The target is the mitochondrial porin (voltage-dependent anion channel) of Blumeria graminis f. sp. tritici: MSVPAFSDIAKSSNDLLNKDFYHLSAAALEVKSNTPNDVVFKVNGKSTHEGATSGLLEARYSDKPTGVTLTQSWNTINALDTKIEITDSIAKGLKAEILGSFLPATQAKGAKLNLHFKQPGFHGRAFFDLLKGPTALVDAVIGQDGFLAGASAGYNVQKAAITNYSAAIGYAAPQYTASVTATNNLRVFSAAYYHKVNSQVEAGSKATWDSESGSQVGLEVAAKYRLDPVSFAKARLSPLTWLC

The starting design is a 73-residue minibinder: SLYMDIVLYSLREMYEYLMKQDLDPELKERLRRLFEEIERLAGIDEEEALRLSFEFAKVAMRMMMEMARKRRQ

The two are predicted to dock like this:
């Protein structure tokens, strides 16, 4: 049984409430070439609805026996991004990512280390920014029989302090998902519910309360009705704060 | 440095592949000049070599687009 990442515990409810209300994508173009040495080159061009245009040249090499993938990209905003991924060869279910960045205009450099560890009943992640801060963000979720429990914490090395911590519990079943999340140092509480009522109808709600703001509760409700196999209608009601 | 060696590996692979293609000779000459300068600077001034890699990438993108256009004919 697969356990979601901490950030995905309320994913069904959040997607219903937020997804499909806006179209952000614009035209994109992709060209790929393979070298005799198994390096894949890719050129992407895209525009946003605001008219911004970007280009990207990417080179990727994968060494299947070791599980190592090297990805380098140059973009038109003059950022060089390098990623080294190591999948399953250190340990089964473990993916390590080492990310480097260089911006020649400012000579800014970035270095990050990400770890993803997934096992039956457990999903842990660690994200390290090695140069800015340095900082760490760690989260984990355990799960059994549909029940989920998770926690997240951030740490700043320069401040020698935990910067942000969160916790969540939930229950996921085929037809519905319920969760309670406490974020921002357990200050902001959210209860989320999602229900697939039948093949045509999905409904969800989320109540959010910031314990430092007093009695205000933000309530969002949404429903989605599928009109036919390729179309649907969707409605959302928010904010609803008078109930507190 | 190791980082520059990794970047140079990717640039060399792109260079050797693109130079074998039937493409605009002017773009191929620009790519050749850029790659040779990057290779020279990699041992001398790595930040300048990395900066030039963006000019290399721009030329390489144009060459890749030309290849895609010819395939559609």
């Amino acid at each position: 049984m697969s356990v979601p990442a901490f950030s995905d515990i309320a994913k069904s409810s959040n997607d219903l409430l937020n997804k499909d209300f806006y179209h952000l994508s614009a035209a994109a173009l992709e060209v790929k070439s393979n070298t005799p040495n198994d390096v894949v080159f890719k050129v992407n061009g895209k525009s946003t609805h605001e008219g911004a245009t970007s280009g990207l040249l990417e080179a990727r090499y994968s060494d299947k026996p070791t599980g190592v993938t090297l990805t380098q990209s140059w973009n038109t905003i003059n950022a060089l991004d390098t990623k080294i991924e190591i999948t399953d060869s250190i340990a089964k279910g473990l993916k390590a990512e080492i990310l480097g960045s260089f911006l020649p205009a400012t000579q800014a450099k970035g270095a990050k280390l990400n770890l993803h560890f997934k096992q039956p009943g457990f999903h842990g992640r660690a994200f390290f920014d090695l140069l800015k801060g340095p900082t760490a963000l760690v989260d984990a979720v355990i799960g059994q029989d549909g029940f989920l429990a998770g926690a997240s914490a951030g740490y700043n090395v320069q401040k020698a302090a935990i910067t942000n911590y969160s916790a969540a519990i939930g229950y996921a079943a085929p037809q519905y998902t319920a969760s309670v999340t406490a974020t921002n140092n357990l200050r902001v509480f959210s209860a989320a519910y999602y229900h697939k009522v039948n093949s045509q109808v999905e409904a969800g709600s989320k109540a959010t309360w910031d314990s430092e703001s007093g009695s205000q509760v933000g309530l969002e409700v949404a429903a989605k009705y599928r009109l036919d196999p390729v179309s649907f209608a969707k409605a959302r009601l928010s904010p609803l704060t008078w109930l507190c | 440095s190791l980082y520059m060696d990794i970047v140079l590996y990717s640039l060399r692979e792109m260079y050797e592949y693109l130079m074998k293609q039937d493409l605009d000779p002017e773009l191929k000459e620009r790519l050749r000049r850029l790659f040779e300068e990057i290779e020279r600077l990699a041992g001398i001034d790595e930040e300048e070599a990395l900066r030039l890699s963006f000019e290399f990438a721009k030329v390489a993108m144009r060459m890749m687009m030309e290849m895609a256009r010819k395939r559609r004919q």

The site is a largely hydrophobic face of the target's strands, including F41, L57, W74 and L80, edged by polar residues such as T35 and N37. Binder helices 1 and 3 lie against it. All structures and outcomes here are computed rather than measured, and real binding may differ. Each mutant is made from the incumbent, the best design so far, and its mutations are kept only if it takes over.

Problem: Binder S53, on helix 3, touches and hydrogen-bonds to target W74. Would S53L make binding weaker or stronger?

Solution: Far weaker, the prediction says. The mutant cannot be placed on the target with confidence. Leucine cannot form the hydrogen bond and may be too bulky here.

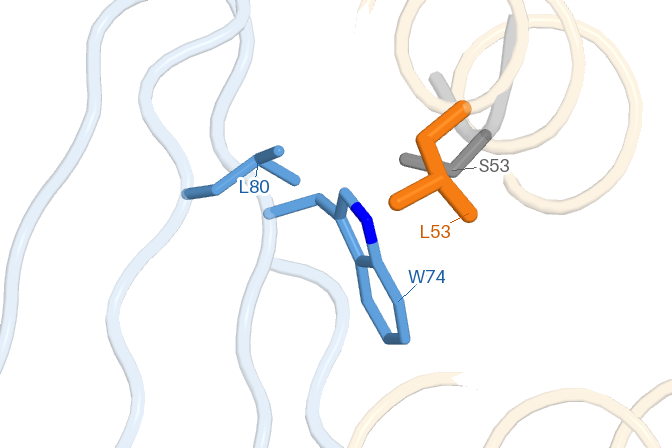
S53L, with the old side chain gray, the new one orange, and target W74 and L80 blue. Here and below, any dashes link polar atoms that lie close in one sampled model; the text follows the consensus of the predictions, so the two can differ.

Problem: Binder S10, on helix 1, only grazes target F41, A59, Q72 and W74. Would S10F tighten or loosen the grip?

Solution: Tighten it, as modelled, and this mutant becomes the incumbent. The ring reaches target V39, A59, R60, Y61, L70 and Q72, probably filling space that serine leaves empty.

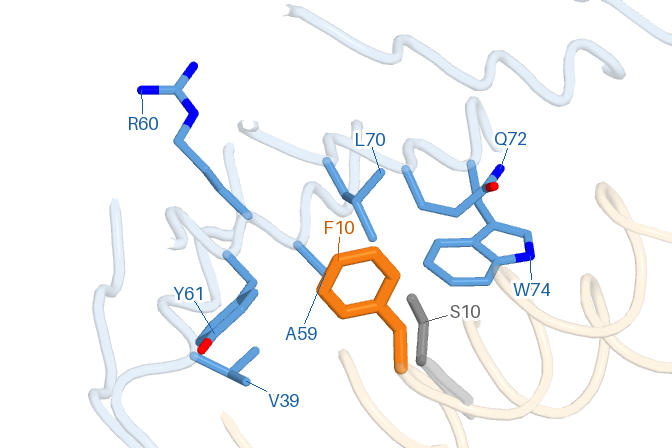
S10F among target V39, A59, R60, Y61, L70 and Q72.

Problem: Binder E13 hydrogen-bonds to target T35 and N37 and touches V39 and F41, while binder S53 bonds to target W74. With E13N and S53T, would the complex be more or less stable?

Solution: Less stable, by prediction. Threonine keeps the W74 bond, but the shorter asparagine loses target T35 and F41. Either that lost reach or threonine's extra methyl could be responsible.

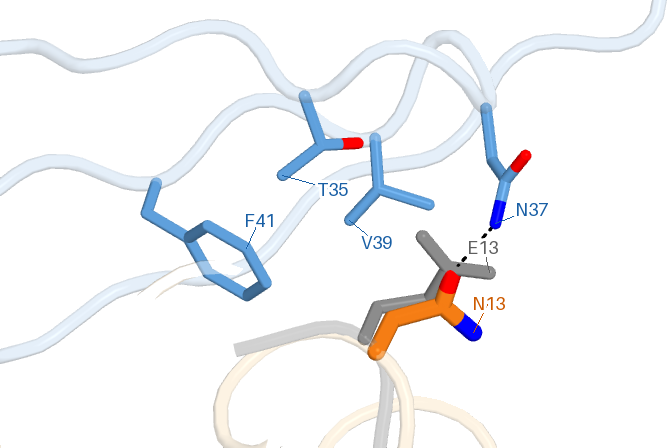
E13N beside target T35, N37, V39 and F41.

Problem: Binder F10 covers the patch around target A59, and binder F54 rests on target W74, N78, A79, L80 and P104. Does the F10S, F54E mutant bind less or more avidly than the incumbent?

Solution: Far less avidly, as computed. Serine holds only target Q72, and glutamate only N78, with a hydrogen bond. Undoing the earlier gain while putting a charge near nonpolar surface likely costs both helices their packing.

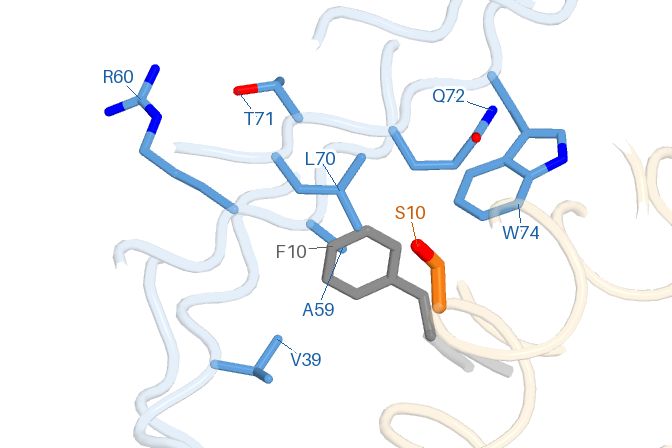
F10S near target V39, A59, L70 and Q72.

Problem: Binder M14 contacts target F41 and L57, and binder M64 contacts target V31, F41 and V43. Would M14A with M64F bind more weakly or more strongly?

Solution: More strongly, in the prediction, and both mutations carry forward. Alanine retains target F41, while phenylalanine meets S33, F41, V43 and L57. The smaller residue may make room for the larger, though neither is tested alone.

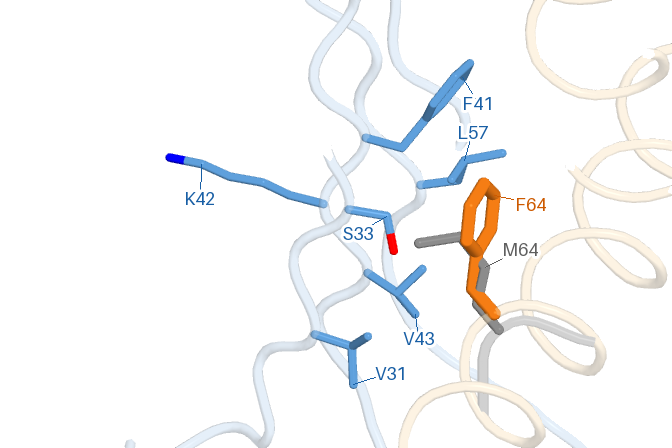
M64F among target V31, S33, F41, V43 and L57.

Problem: Binder Y9 leans on target V39, and binder E13 bonds to target T35 and N37. Would Y9I with E13F tighten or loosen the grip?

Solution: The modelled grip loosens greatly. Isoleucine makes no lasting contact, and phenylalanine touches target N37 and V39 without hydrogen bonds. A large ring may suit this polar edge poorly, and losing tyrosine may add to the cost.

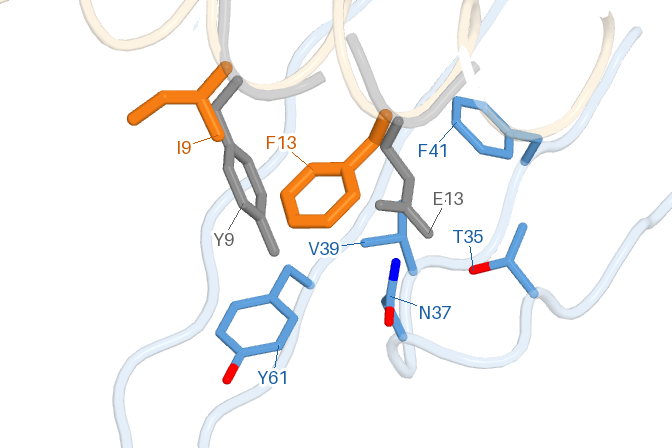
E13F and Y9I near target T35, N37, V39 and Y61.

Problem: Binder Y9 still leans on target V39. If Y9F goes in, is the complex more or less stable?

Solution: About equally stable, as computed, so the incumbent stays. Phenylalanine touches target V39 and Y61, suggesting that the tyrosine hydroxyl is dispensable.

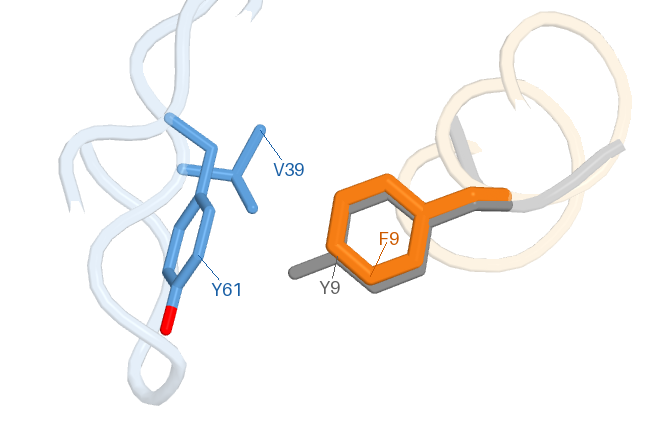
Y9F beside target V39 and Y61.

Problem: Binder L50 sits against target L80 and F102. Does the L50I mutant bind less or more avidly?

Solution: About as avidly, by prediction. Isoleucine merely brushes those residues and target P104, so close packing here may contribute little.

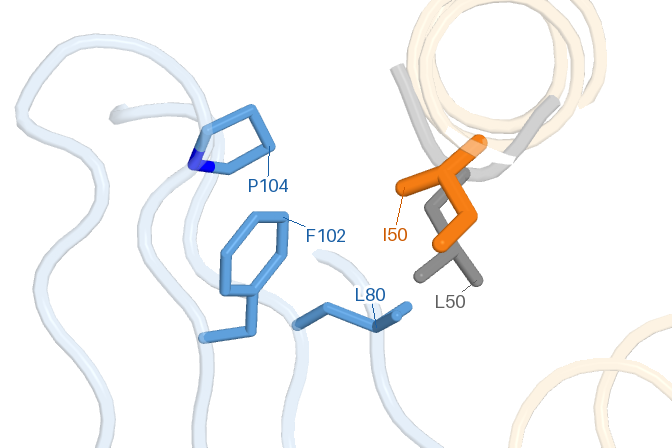
L50I beside target L80, F102 and P104.

Problem: Binder V7 skims target Q72, W74 and L80, while binder E13 spans target T35, N37, V39 and F41. Would V7I with E13L make binding weaker or stronger?

Solution: Much weaker binding is expected. Isoleucine remains marginal, while leucine keeps only target V39. The lost bonds and packing at position 13 are a plausible cause, although the two mutations are not separated.

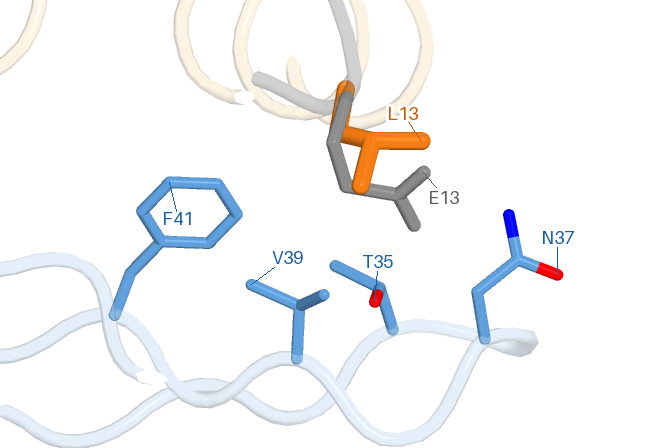
E13L beside target T35, N37, V39 and F41.

Problem: Binder E13 bonds to target T35 and N37, and binder F54 covers the patch around target W74 and L80. Would E13V with F54L tighten or loosen the grip?

Solution: Neither, going by the prediction. Valine preserves packing with target T35, V39 and F41, and leucine keeps most of the ring's partners. The glutamate's hydrogen bonds thus seem replaceable when packing survives, unless F54L offsets their loss.

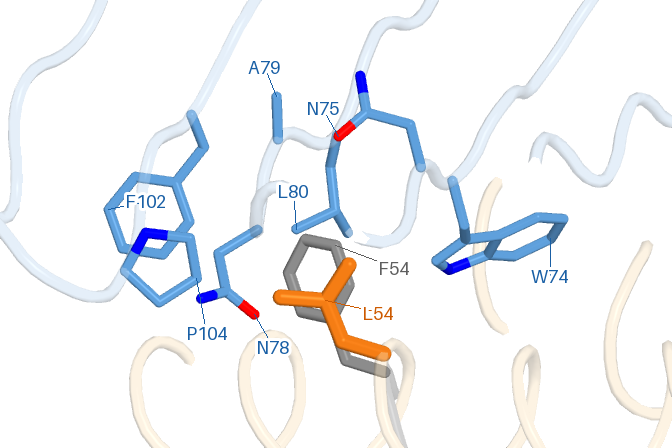
F54L near target W74, N78, L80 and P104.

Problem: Binder V7 hardly reaches the target, and binder R51 touches target P104. With V7R and R51E, would the complex be more or less stable?

Solution: Its computed stability is about the same. The new arginine lies against target Q72 and L80, while glutamate loses P104. The changes may cancel, or both may be minor.

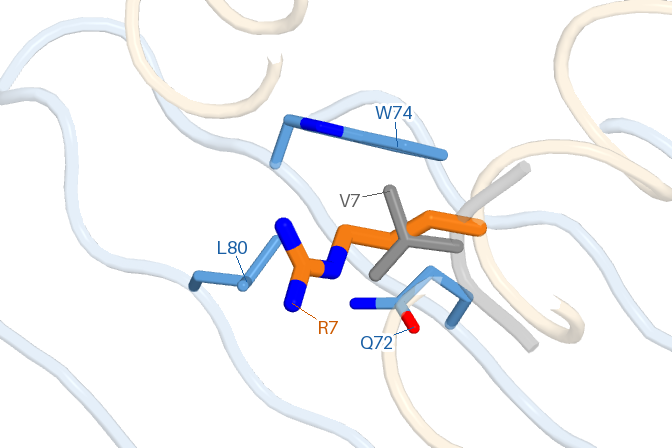
V7R beside target Q72, W74 and L80.

Problem: Binder F54 lies over target W74 and L80, and binder K58 grazes target N78. Does the F54H, K58E mutant bind less or more avidly?

Solution: About equally avidly, as modelled. Histidine keeps target W74 and L80 and hydrogen-bonds to N78 and the backbones of N75 and N78; glutamate finds no steady partner. Those bonds may compensate for a less hydrophobic ring.

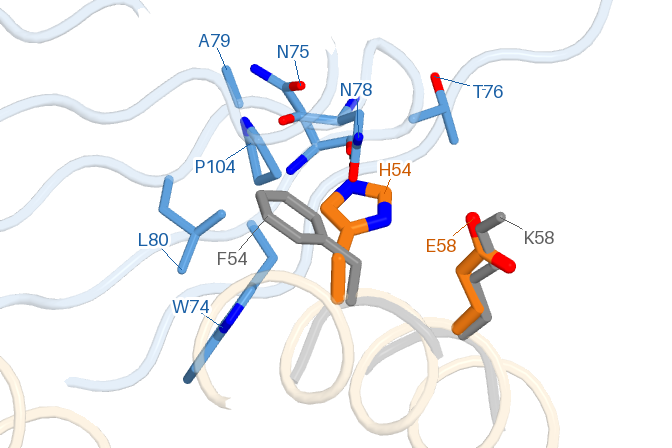
F54H and K58E near target W74, N75, N78 and L80.

Problem: Binder L50 contacts target L80 and F102, whereas binder R62 has no regular partner on the target. Would L50M with R62K make binding weaker or stronger?

Solution: Probably neither; the predictions are roughly equal. Methionine keeps both contacts and lysine stays uninvolved, as might be expected of conservative swaps. A salt bridge appears between binder E47 and target K109 without evident benefit.

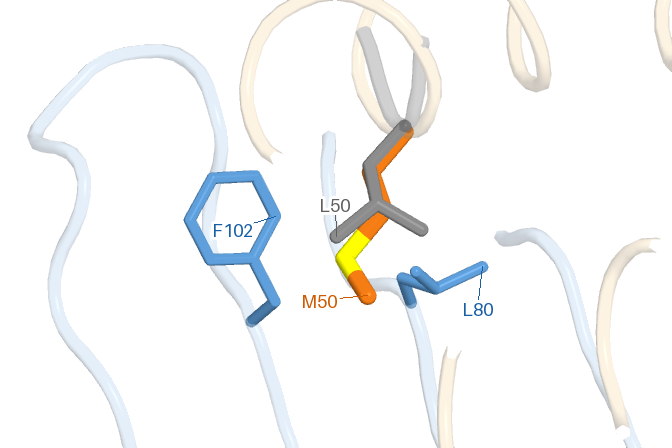
L50M beside target L80 and F102.

Problem: Binder E47 lightly touches target Q107 and K109, and binder A60 just reaches target L57. Would E47D with A60L tighten or loosen the grip?

Solution: Neither, as computed. Aspartate stays peripheral, and leucine settles against target L57. That added contact is apparently too little to displace the incumbent.

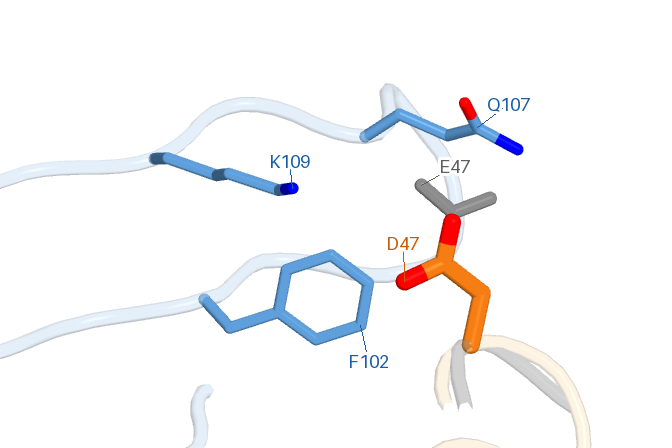
E47D near target F102, Q107 and K109.

Problem: Binder Y3 hydrogen-bonds to the backbone of target L80 and contacts L80, T82, G100 and F102. Binder F54 occupies the patch by target W74. With Y3R and F54M, would the complex be more or less stable?

Solution: More stable, by prediction, making this the incumbent. Arginine only skims the surface, while methionine trades target P104 for N75. Binder L2, V7 and E47 gain contacts with target I84, Q72 and F102, respectively. The helices may seat better, but the contacts do not clearly explain the gain or show which mutation supplies it.

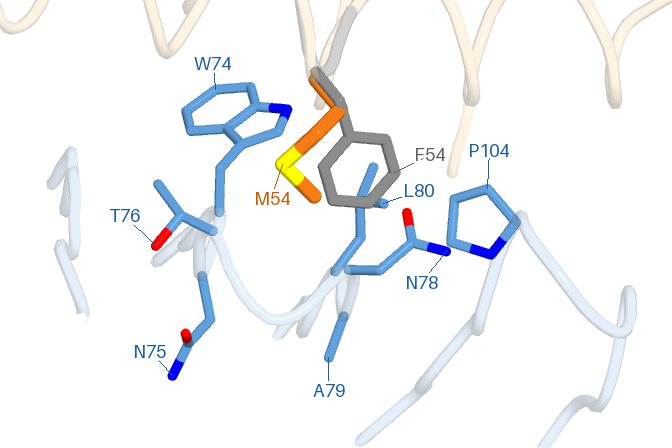
F54M among target W74, N75, N78, A79 and L80.

Problem: Binder F10 contacts target V39, A59, R60, Y61, L70 and Q72. Does the F10N mutant bind less or more avidly?

Solution: Less avidly, as modelled. Asparagine retains only target A59. Like serine, it seems too small and polar to cover this patch.

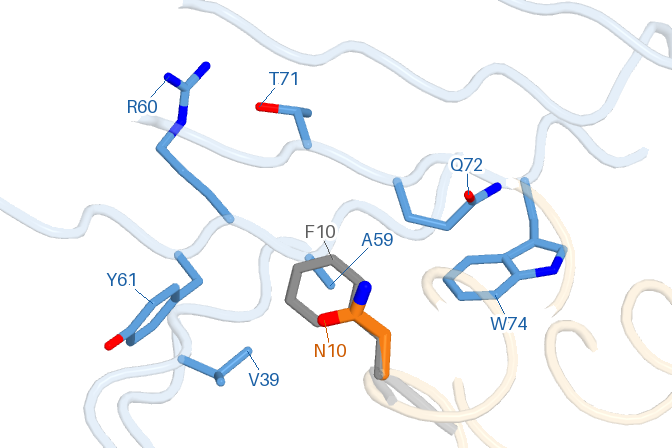
F10N near target V39, A59, R60, Y61 and Q72.

Problem: Binder Y9 touches target V39, and binder A14 touches target F41. Would Y9T with A14R make binding weaker or stronger?

Solution: Far weaker, the prediction says, with no reliable placement on the target. Arginine may force bulk and charge into a tight nonpolar space, though removing the ring at position 9 could also matter.

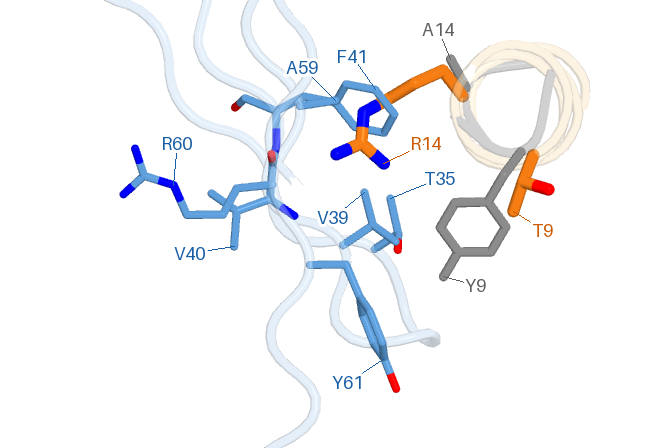
A14R and Y9T, laid onto the earlier design's pose, near target V39, F41, A59 and Y61.

The best design carries Y3R, S10F, M14A, F54M and M64F, and is predicted to bind far better than the start: SLRMDIVLYFLREAYEYLMKQDLDPELKERLRRLFEEIERLAGIDEEEALRLSMEFAKVAMRMFMEMARKRRQ

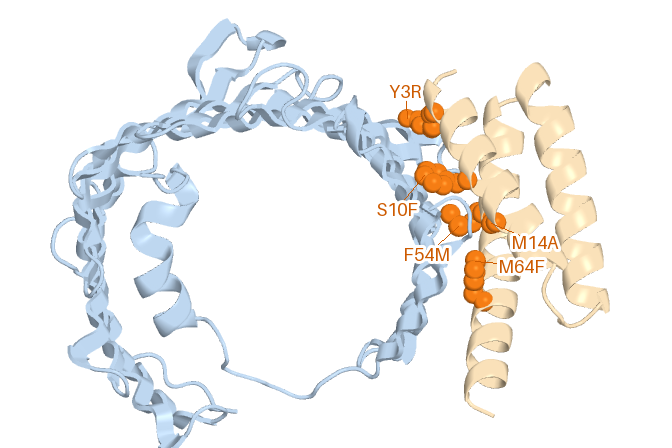
The final complex, with the target pale blue, the binder pale orange and side chains changed from the start as orange spheres.

The predictions favor broad nonpolar coverage of the target's strands. The clearest case is binder position 10, where phenylalanine beats small polar residues. Alanine at 14 paired with phenylalanine at 64 suits the surface around target F41. Position 54 appears to need a side chain that reaches target W74 and L80: methionine is favored alongside R3, and leucine and histidine are tolerated in their pairings.

Among the binder's polar residues, the predictions favor keeping the small S53 bonded to target W74, and E13 against target T35 and N37, although valine at 13 passes alongside F54L. Binder positions 47, 50, 51, 58 and 62 accept the changes tried. Leucine at 53 is disfavored, as are, on the evidence of paired mutations only, asparagine, leucine or phenylalanine at 13, loss of the ring at 9, and a charge at 14 or 54.